# Nanobody swaps against a PIN domain-containing protein

Target, from Chloroflexota: MMRIDVALEGVARLGVDSAPFIYYIEEHPTYLAHVAPVFLAADTAQIELVTSTITVSEVLIHPLRLGADHLRDEYLDLFLNSANLEIQSIDIDVAQRAAALRVAHNIRLPDALQIGAALHAGCTAFLTNDRQLSRVNDLRVLIVDDFDPV

Starting nanobody, numbered sequentially: QVQLVETGGGLVQAGGSLRLSCAASGRTSPFTGMAWFRQAPGTEREFVALIFVNGDTSYADSVKGRFVISRDNDKNMAYLQMNSLKSEDTAIYYCGASRSANAELLLSADGYLYWGQGTQVTVSS

In silico complex, binder last:
Amino acid sequence: MMRIDVALEGVARLGVDSAPFIYYIEEHPTYLAHVAPVFLAADTAQIELVTSTITVSEVLIHPLRLGADHLRDEYLDLFLNSANLEIQSIDIDVAQRAAALRVAHNIRLPDALQIGAALHAGCTAFLTNDRQLSRVNDLRVLIVDDFDPV
Amino acid sequence: QVQLVETGGGLVQAGGSLRLSCAASGRTSPFTGMAWFRQAPGTEREFVALIFVNGDTSYADSVKGRFVISRDNDKNMAYLQMNSLKSEDTAIYYCGASRSANAELLLSADGYLYWGQGTQVTVSS
């Protein structure tokens, strides 16, 4: 099985679901090593990451509930200050794309919004750990668990 | 480098008490979750107690009402006050720490990247 940085050769813009951010920032014991090369590639300007404002909300819920201010601040610093990370707004064009994706692939609306945002922003690949999203063929869906860790 | 060190283990009579301490070093910000697990010979690590940075706690059913977990975020410390000890509490107690805010994940030993070396607790009858 290949590492994810090898699988990303030729990908200039990568859509990223919420889970990879959580794995990276919160240091998931299994998946940190799988996703770290993606974030390092962005840090070195080898790839542009795109996620949606849905990700911002999803990753902040539990830190806010727990008063985990250092964790909250780490997420906000990443989203606001990373040079090679774009936060795509959910506008009417993204919403229309999401509706089409849900009809075509019978995926949940939040997932369709994430992928729709990635497509709207010109991504040719989408990183997730939800295997149900593999049935989307509008772009290359990469499943975190399918790749070797670093 | 993050390092966790447990202290306070030892031999105690059934019905007695012990207080375990866990010191985390190698980072300045508090871990989101800190927990105690225990392992008796021939078993896997068993969840004992979890405390989040806000003070929210979870306990294994076998220790509820007898054990109290607490923490000091400024010192990056966690504590386990163990009262009314029983022979079945005999185990090596491990401190785990995680940046994760996922409570379900942290009820499993698989949810922790950082572990101490463990401290032996032996409860004699």
């Amino acid at each position: 099985m290949m590492r994810i940085d090898v699988a990303l050769e030729g990908v200039a813009r990568l859509g990223v679901d919420s889970a990879p951010f959580i794995y990276y920032i919160e240091e998931h014991p299994t998946y940190l090593a799988h996703v770290a090369p993606v974030f390092l590639a962005a840090d070195t300007a080898q790839i542009e990451l795109v996620t949606s404002t849905i990700t911002v909300s999803e990753v902040l819920i539990h830190p806010l509930r727990l008063g985990a201010d250092h964790l909250r601040d780490e997420y906000l610093d990443l989203f606001l200050n990373s040079a090679n990370l774009e936060i795509q707004s959910i506008d009417i064009d993204v919403a229309q794309r999401a509706a089409a994706l849900r009809v075509a692939h019978n995926i949940r609306l939040p997932d369709a919004l994430q992928i729709g945002a990635a497509l709207h922003a010109g991504c040719t690949a989408f990183l997730t750990n939800d295997r149900q999203l593999s049935r989307v063929n509008d772009l290359r869906v990469l499943i975190v668990d399918d790749f070797d860790p670093v | 480098q993050v390092q966790l060190v447990e202290t306070g283990g030892g031999l105690v009579q059934a019905g007695g008490s012990l207080r375990l301490s866990c010191a985390a070093s190698g980072r300045t910000s508090p871990f989101t979750g800190m927990a105690w697990f225990r392992q008796a010979p021939g078993t896997e690590r068993e969840f004992v107690a979890l405390i989040f940075v806000n003070g929210d706690t979870s306990y294994a059913d076998s220790v509820k009402g007898r054990f109290v977990i607490s923490r000091d975020n400024d010192k990056n410390m966690a504590y386990l006050q163990m009262n009314s000890l029983k022979s079945e509490d005999t185990a090596i107690y491990y401190c785990g720490a995680s940046r994760s805010a996922n409570a379900e994940l942290l009820l499993s030993a698989d949810g922790y990247l950082y572990w101490g070396q463990g401290t032996q607790v032996t409860v004699s009858s």

All structures and binding effects here are computed predictions, not measurements.

## S29V, N54L, L105H

Q: The nanobody's Ser29 (CDR1) packs on target His70, Asn54 (CDR2) meets target Leu66, and Leu105 (CDR3) grazes target His28. How would you summarise these swaps' predicted effect?

A: Greatly reduced binding. The nanobody docks differently: Val29 meets target Leu32, Leu54 meets target Thr44, and His105 hydrogen-bonds to target Asn81. These contacts apparently cannot replace the original ones. The starting design remains the current lead.

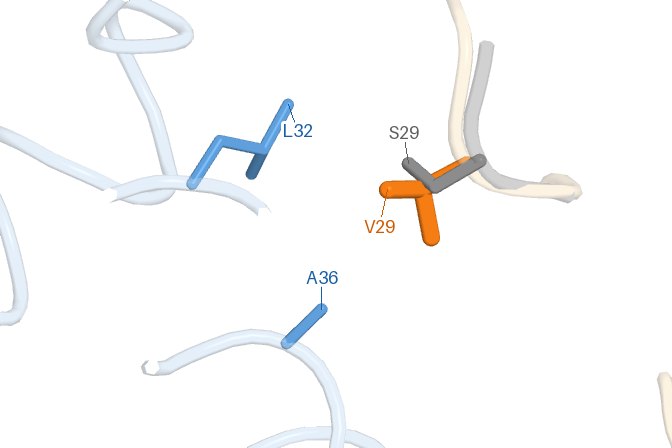
S29V near target Leu32 and Ala36, with the old binder overlaid on the new pose (old side chain gray, new orange, target blue). Only one of the repeated predictions is pictured each time, with dashes for its possible hydrogen bonds; the description keeps to bonds found in a majority of the models.

## P30H, V53I, A101P

Q: Pro30 and Val53 touch target His70 and Ala68, respectively. Ala101 contacts target His62 and hydrogen-bonds through its backbone to target Glu26. What happens to predicted binding?

A: It gets much weaker, and no reliable pose emerges. Proline lacks a backbone NH and may disrupt the bond to Glu26, though the other swaps could contribute.

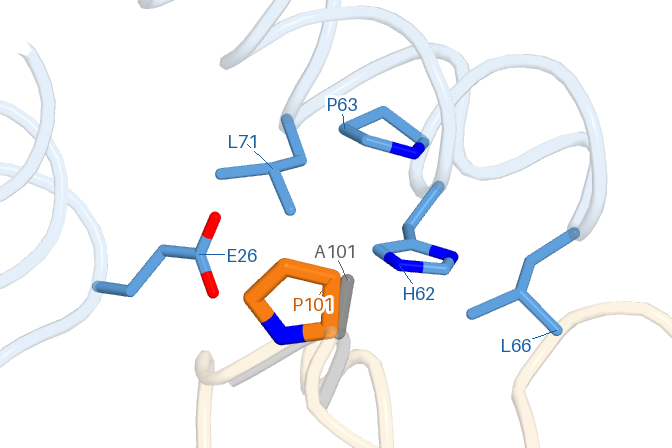
A101P overlaid on the earlier pose, near target Glu26 and His62.

## P30I, A101L

Q: Pro30 rests on target His70, and Ala101 on target His62. Do these swaps raise, lower or preserve predicted binding?

A: They raise it, making this the current lead. Ile30 stays on His70. Leu101 keeps the backbone bond and packs against target Glu26, His62, Pro63, Leu66 and Leu71. Binder Ser29 leaves His70, while binder Thr32 hydrogen-bonds to it and touches Leu71. Fuller nonpolar packing and the new bond may both help.

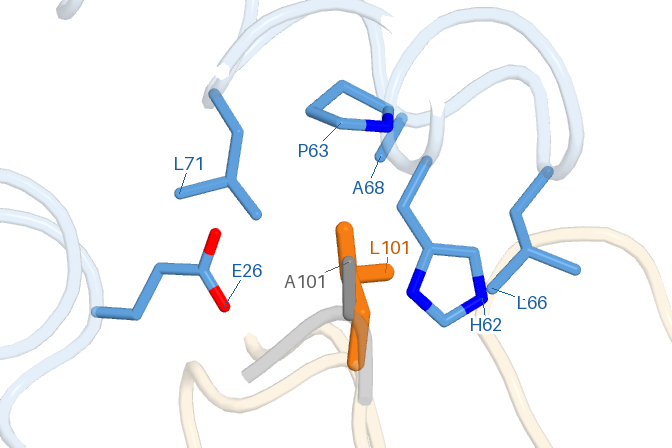
A101L among target His62, Pro63, Leu66 and Leu71.

## G33A, L101A, N102Y

Q: Gly33 has no steady contact, Leu101 covers the target's Pro63 patch, and Asn102 brushes target His62. Do these swaps compromise predicted binding?

A: No, they improve it and are carried forward. Ala33 makes no lasting contact, and Ala101 gives up leucine's extra packing, but Tyr102 lies against target Ile22, Glu26 and His62. Its broad ring probably more than compensates.

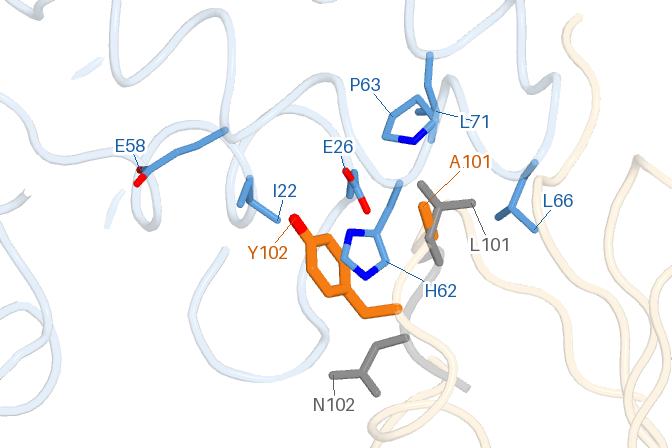
L101A and N102Y near target Ile22, Glu26 and His62.

## T32V, Y102W

Q: Thr32 hydrogen-bonds to target His70 and touches target Leu71; Tyr102 spans target Ile22, Glu26 and His62. What is the predicted consequence?

A: Reduced binding. Val32 retains only Leu71, and Trp102 loses Glu26, although binder Ser100 gains a hydrogen bond there. Valine resembles threonine without its hydroxyl, so the missing His70 bond is a plausible cost.

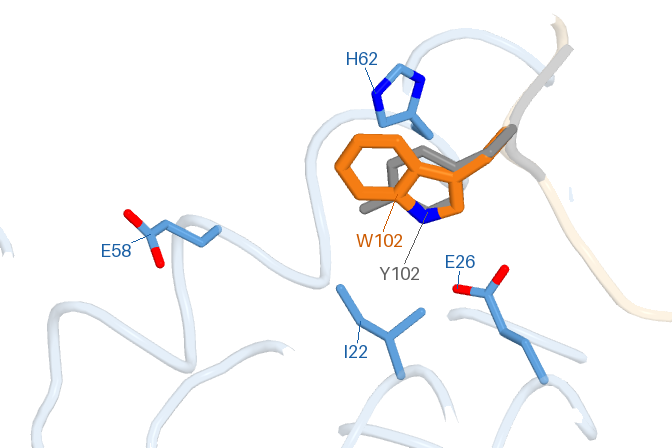
Y102W near target Ile22, Glu26 and His62.

## I30P, Y102S

Q: Ile30 packs on target His70 and bonds to it through its backbone; Tyr102 covers target Ile22, Glu26 and His62. What happens to modelled binding?

A: It weakens sharply. Pro30 keeps the packing without the bond, binder Thr32 loses its hold, and Ser102 makes no steady contact. Serine seems too small to replace the ring, and proline may unsettle CDR1.

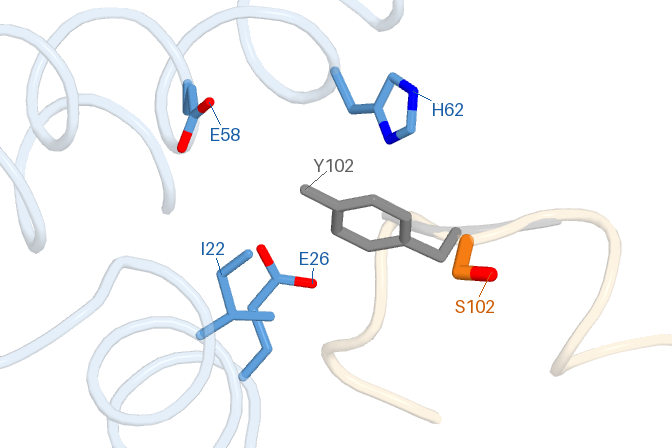
Y102S near target Ile22, Glu26 and His62.

## I30T, R99Y, Y102Q

Q: Ile30 holds target His70, and Tyr102 lies by target Ile22. Arg99 bonds to the target's Ile25 backbone and forms salt bridges with its Glu27 and Glu74. Does predicted binding rise, fall or hold?

A: It falls steeply, and the pose shifts. Tyr99 meets target Tyr23, while Thr30 and Gln102 only skim the surface. Removing the positive charge from an acidic patch likely contributes.

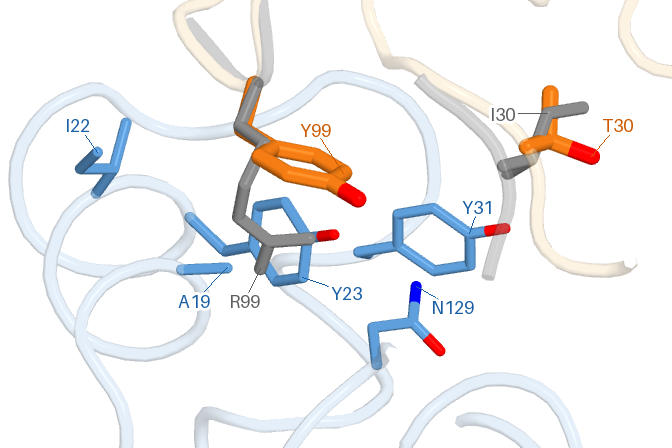
R99Y and I30T near target Tyr23 and Tyr31, with the old binder overlaid on the new pose.

## S29K, A33G, A103E

Q: The nanobody's Ser29, Ala33 and Ala103 all lack steady target contacts. Does swapping them compromise predicted binding?

A: No, it improves, and this variant becomes the current lead. Lys29 forms a salt bridge with target Glu27, while Gly33 and Glu103 remain unengaged. The charge pair is the likeliest explanation, though it is not tested alone.

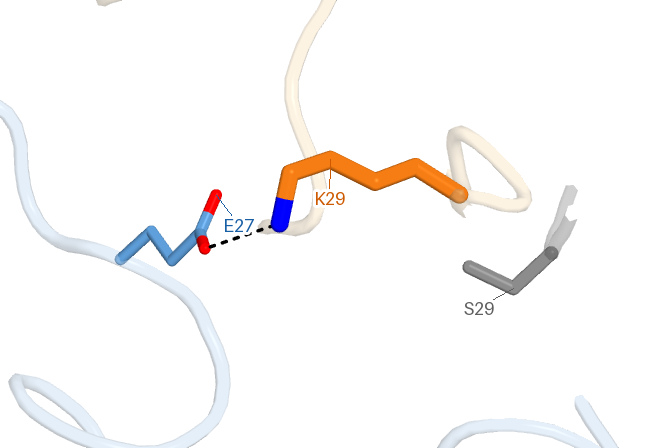
S29K beside target Glu27.

## V53Y, D56N, Y114F

Q: Val53 sits on target Ala68, Asp56 grazes target Leu66, and Tyr114 hydrogen-bonds to target Glu27. How would you summarise the predicted effect?

A: Reduced binding. Tyr53 packs on target His70 instead, Asn56 stays marginal, and Phe114, lacking a hydroxyl, cannot make the bond. Losing that bond or the Ala68 contact could be responsible.

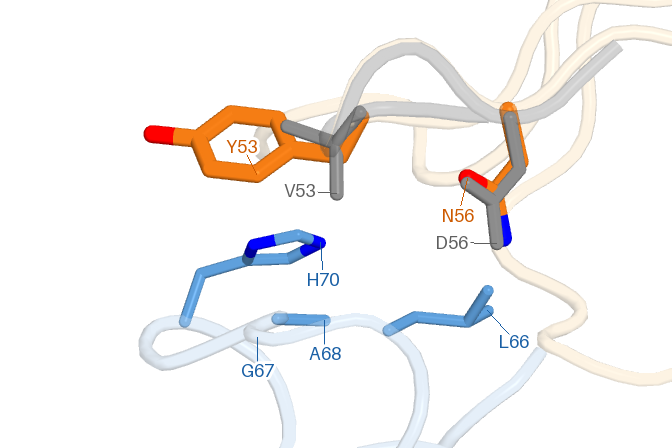
V53Y and D56N near target Leu66, Ala68 and His70.

## F31V, R99V, Y114F

Q: Phe31 brushes target His70, Arg99 pairs with target Glu74, and Tyr114 bonds to target Glu27. What happens to predicted binding?

A: It gets far weaker. Val31 and Phe114 disengage, Val99 touches only target Glu26, and the binder's Lys29 and Thr32 lose their partners. Small gains elsewhere apparently cannot offset the broken polar network.

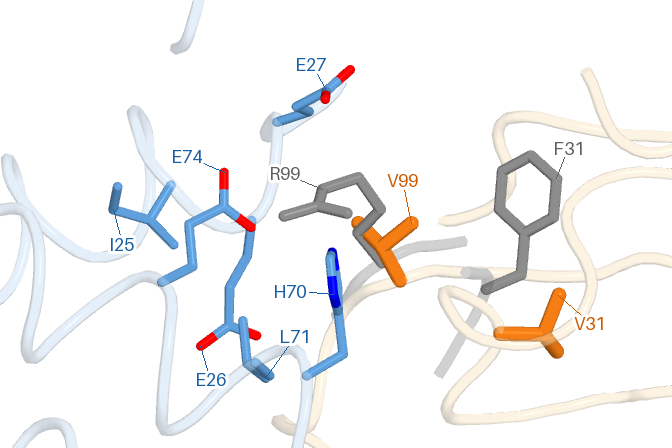
R99V and F31V near target Glu26, His70 and Glu74.

## T32N, F52Y, Y102S

Q: Thr32 bonds to target His70, Phe52 packs on target Leu66, and Tyr102 covers target Ile22, Glu26 and His62. Do these swaps raise, lower or preserve expected binding?

A: They lower it greatly. Tyr52 keeps Leu66, and binder Asn54 gains a bond to that residue's backbone, but Asn32 and Ser102 make only glancing contact. The lost His70 bond and ring packing probably dominate.

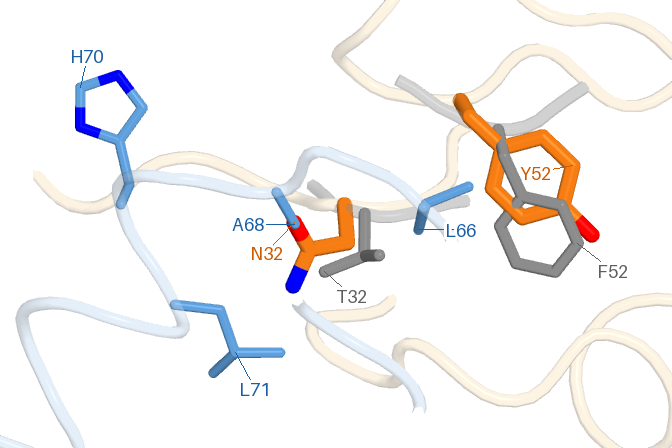
T32N and F52Y near target Leu66, His70 and Leu71.

## I30L, R99I, Y112I

Q: Ile30 holds target His70, Arg99 pairs with target Glu74, and Tyr112 grazes target Pro29. Is predicted binding compromised?

A: Yes, severely, with no dependable pose to inspect. Isoleucine offers neither arginine's charge nor its side-chain hydrogen bonds, making R99I the main suspect.

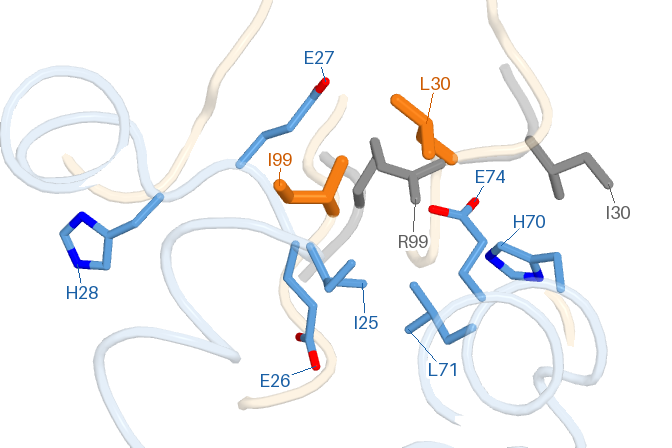
R99I and I30L overlaid on the earlier pose, near target His70 and Glu74.

## I30N, V53S

Q: Ile30 packs on and bonds to target His70, while Val53 rests on target Ala68. What is the predicted consequence?

A: Reduced binding. Asn30 touches His70 without the backbone bond, and Ser53 scarcely reaches Ala68. These polar replacements seem to fit less snugly than the branched, nonpolar originals.

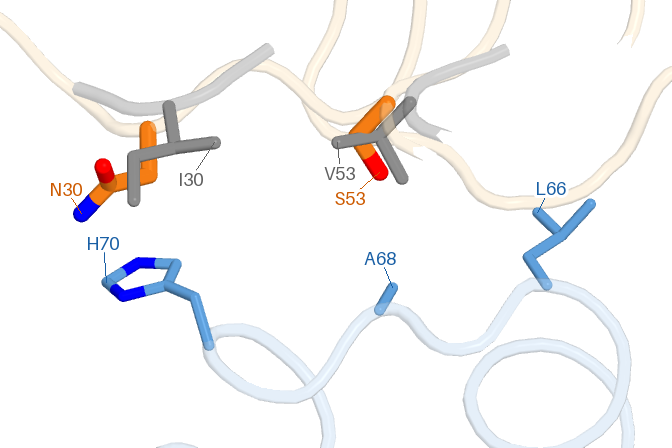
V53S and I30N near target Ala68 and His70.

## D56E, Y112F

Q: Asp56 and Tyr112 lightly touch target Leu66 and Pro29, respectively. What happens to predicted binding?

A: It is roughly unchanged, so the current lead stays. Phe112 remains marginal, while the longer Glu56 reaches target Arg65 for a salt bridge. The contacts do not explain why this brings no gain.

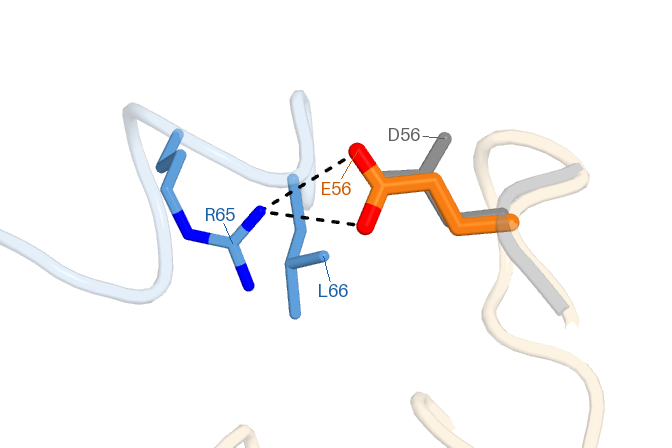
D56E near target Arg65 and Leu66.

## T32L, S100K, A101H

Q: Thr32 bonds to target His70, Ser100 skims target Glu26, and Ala101 sits against target His62. Does modelled binding rise, fall or hold?

A: It falls sharply, with no trustworthy pose. Leucine cannot make threonine's hydroxyl bond, and the larger CDR3 residues may fit poorly, but the causes cannot be separated.

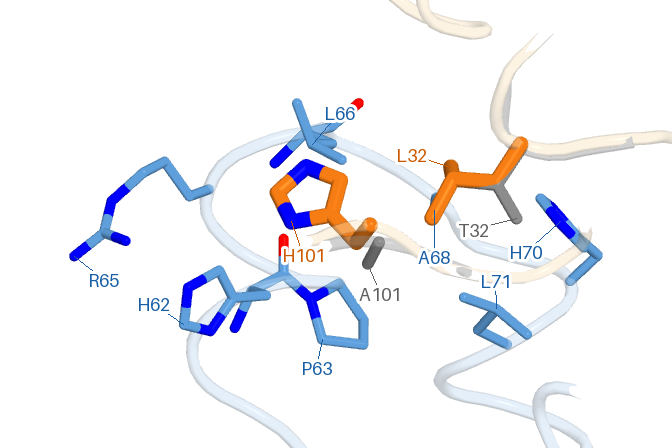
A101H and T32L overlaid on the earlier pose, near target His62, His70 and Leu71.

## A101Q, G111S

Q: Ala101 contacts target Glu26 and His62, and Gly111 brushes target Pro29. Do these swaps compromise predicted binding?

A: Yes, heavily, and the pose is unresolved. Leucine fits at 101 in an earlier variant, so glutamine's polarity is a likelier problem than its size. Replacing glycine could also strain CDR3.

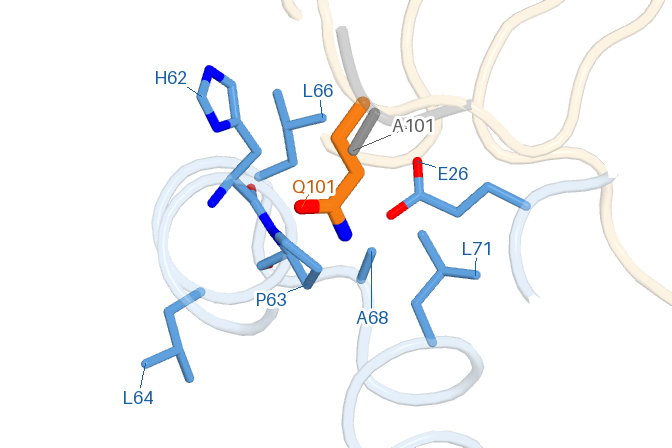
A101Q overlaid on the earlier pose, near target His62, Pro63 and Leu66.

## T32S, F52L, S100Y

Q: Thr32 engages target His70 and Leu71, Phe52 packs on target Leu66, and Ser100 grazes target Glu26. How would you summarise the predicted effect?

A: Reduced binding. Leu52 keeps Leu66, and Tyr100 gains a backbone bond to Glu26 and packing on target His28 and Pro29. However, Ser32 loses the His70 bond, suggesting that threonine's methyl helps position its hydroxyl. Binder Tyr102 also slips off Glu26.

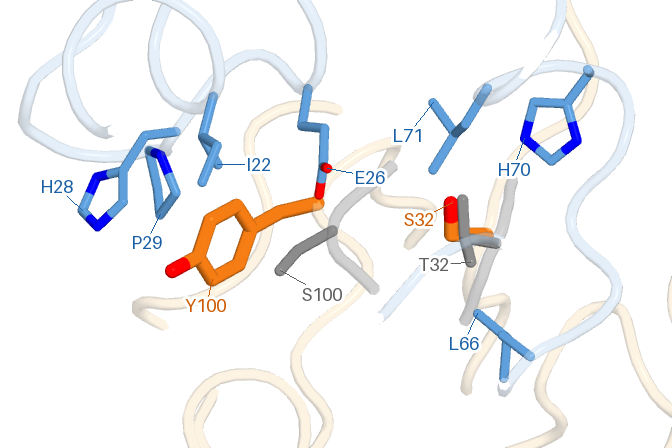
T32S and S100Y near target Glu26, His28, Pro29 and His70.

## D110E, Y112R, L113M

Q: Asp110 and Tyr112 skim target Pro29, and Leu113 packs on it. What happens to predicted binding?

A: It gets much weaker. Glu110 and Arg112 remain peripheral, while Met113 spreads over target Glu27, His28 and Pro29. These contacts do not explain the drop.

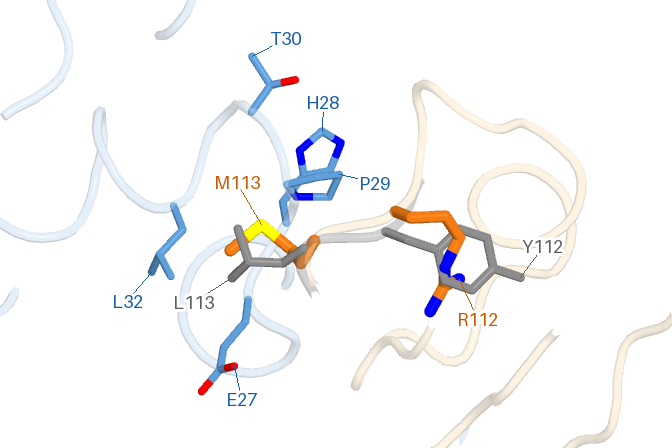
L113M and Y112R near target Glu27, His28 and Pro29.

## What this target wants

The best design carries S29K, P30I, N102Y and A103E. It has a confidently modelled interface and is predicted to bind far better than the start.

Final sequence: QVQLVETGGGLVQAGGSLRLSCAASGRTKIFTGMAWFRQAPGTEREFVALIFVNGDTSYADSVKGRFVISRDNDKNMAYLQMNSLKSEDTAIYYCGASRSAYEELLLSADGYLYWGQGTQVTVSS

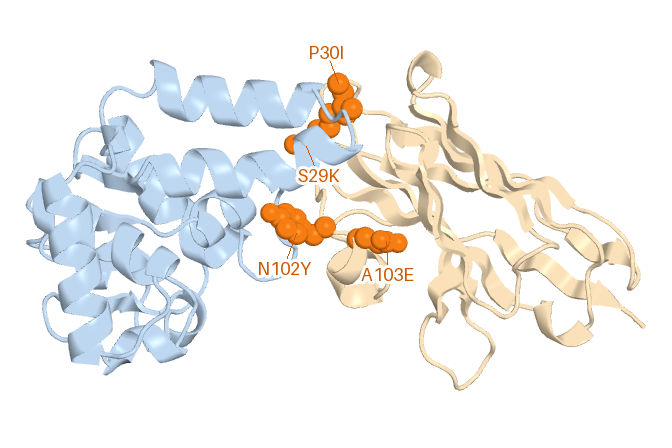
The final complex, with the target pale blue, the binder pale orange and changed side chains as orange spheres.

Since swaps come in groups, individual preferences are inferences. At the target's acidic patch, the predictions favor positive charges and hydrogen-bond donors: binder Arg99 for Glu74 and the Ile25 backbone, and binder Lys29 and Tyr114 for Glu27.

They also favor binder Tyr102 across target Ile22, Glu26 and His62, beside a nonpolar alanine or leucine at 101 that keeps its backbone bond to Glu26. Binder Ile30 and Thr32 hold target His70, while Phe52, Val53 and Leu113 supply nonpolar packing on target Leu66, Ala68 and Pro29, respectively.

The predictions argue against removing the charge at binder position 99, shrinking the ring at 102, putting proline or polar residues at 101, replacing Ile30 or Thr32, or dropping Tyr114's hydroxyl.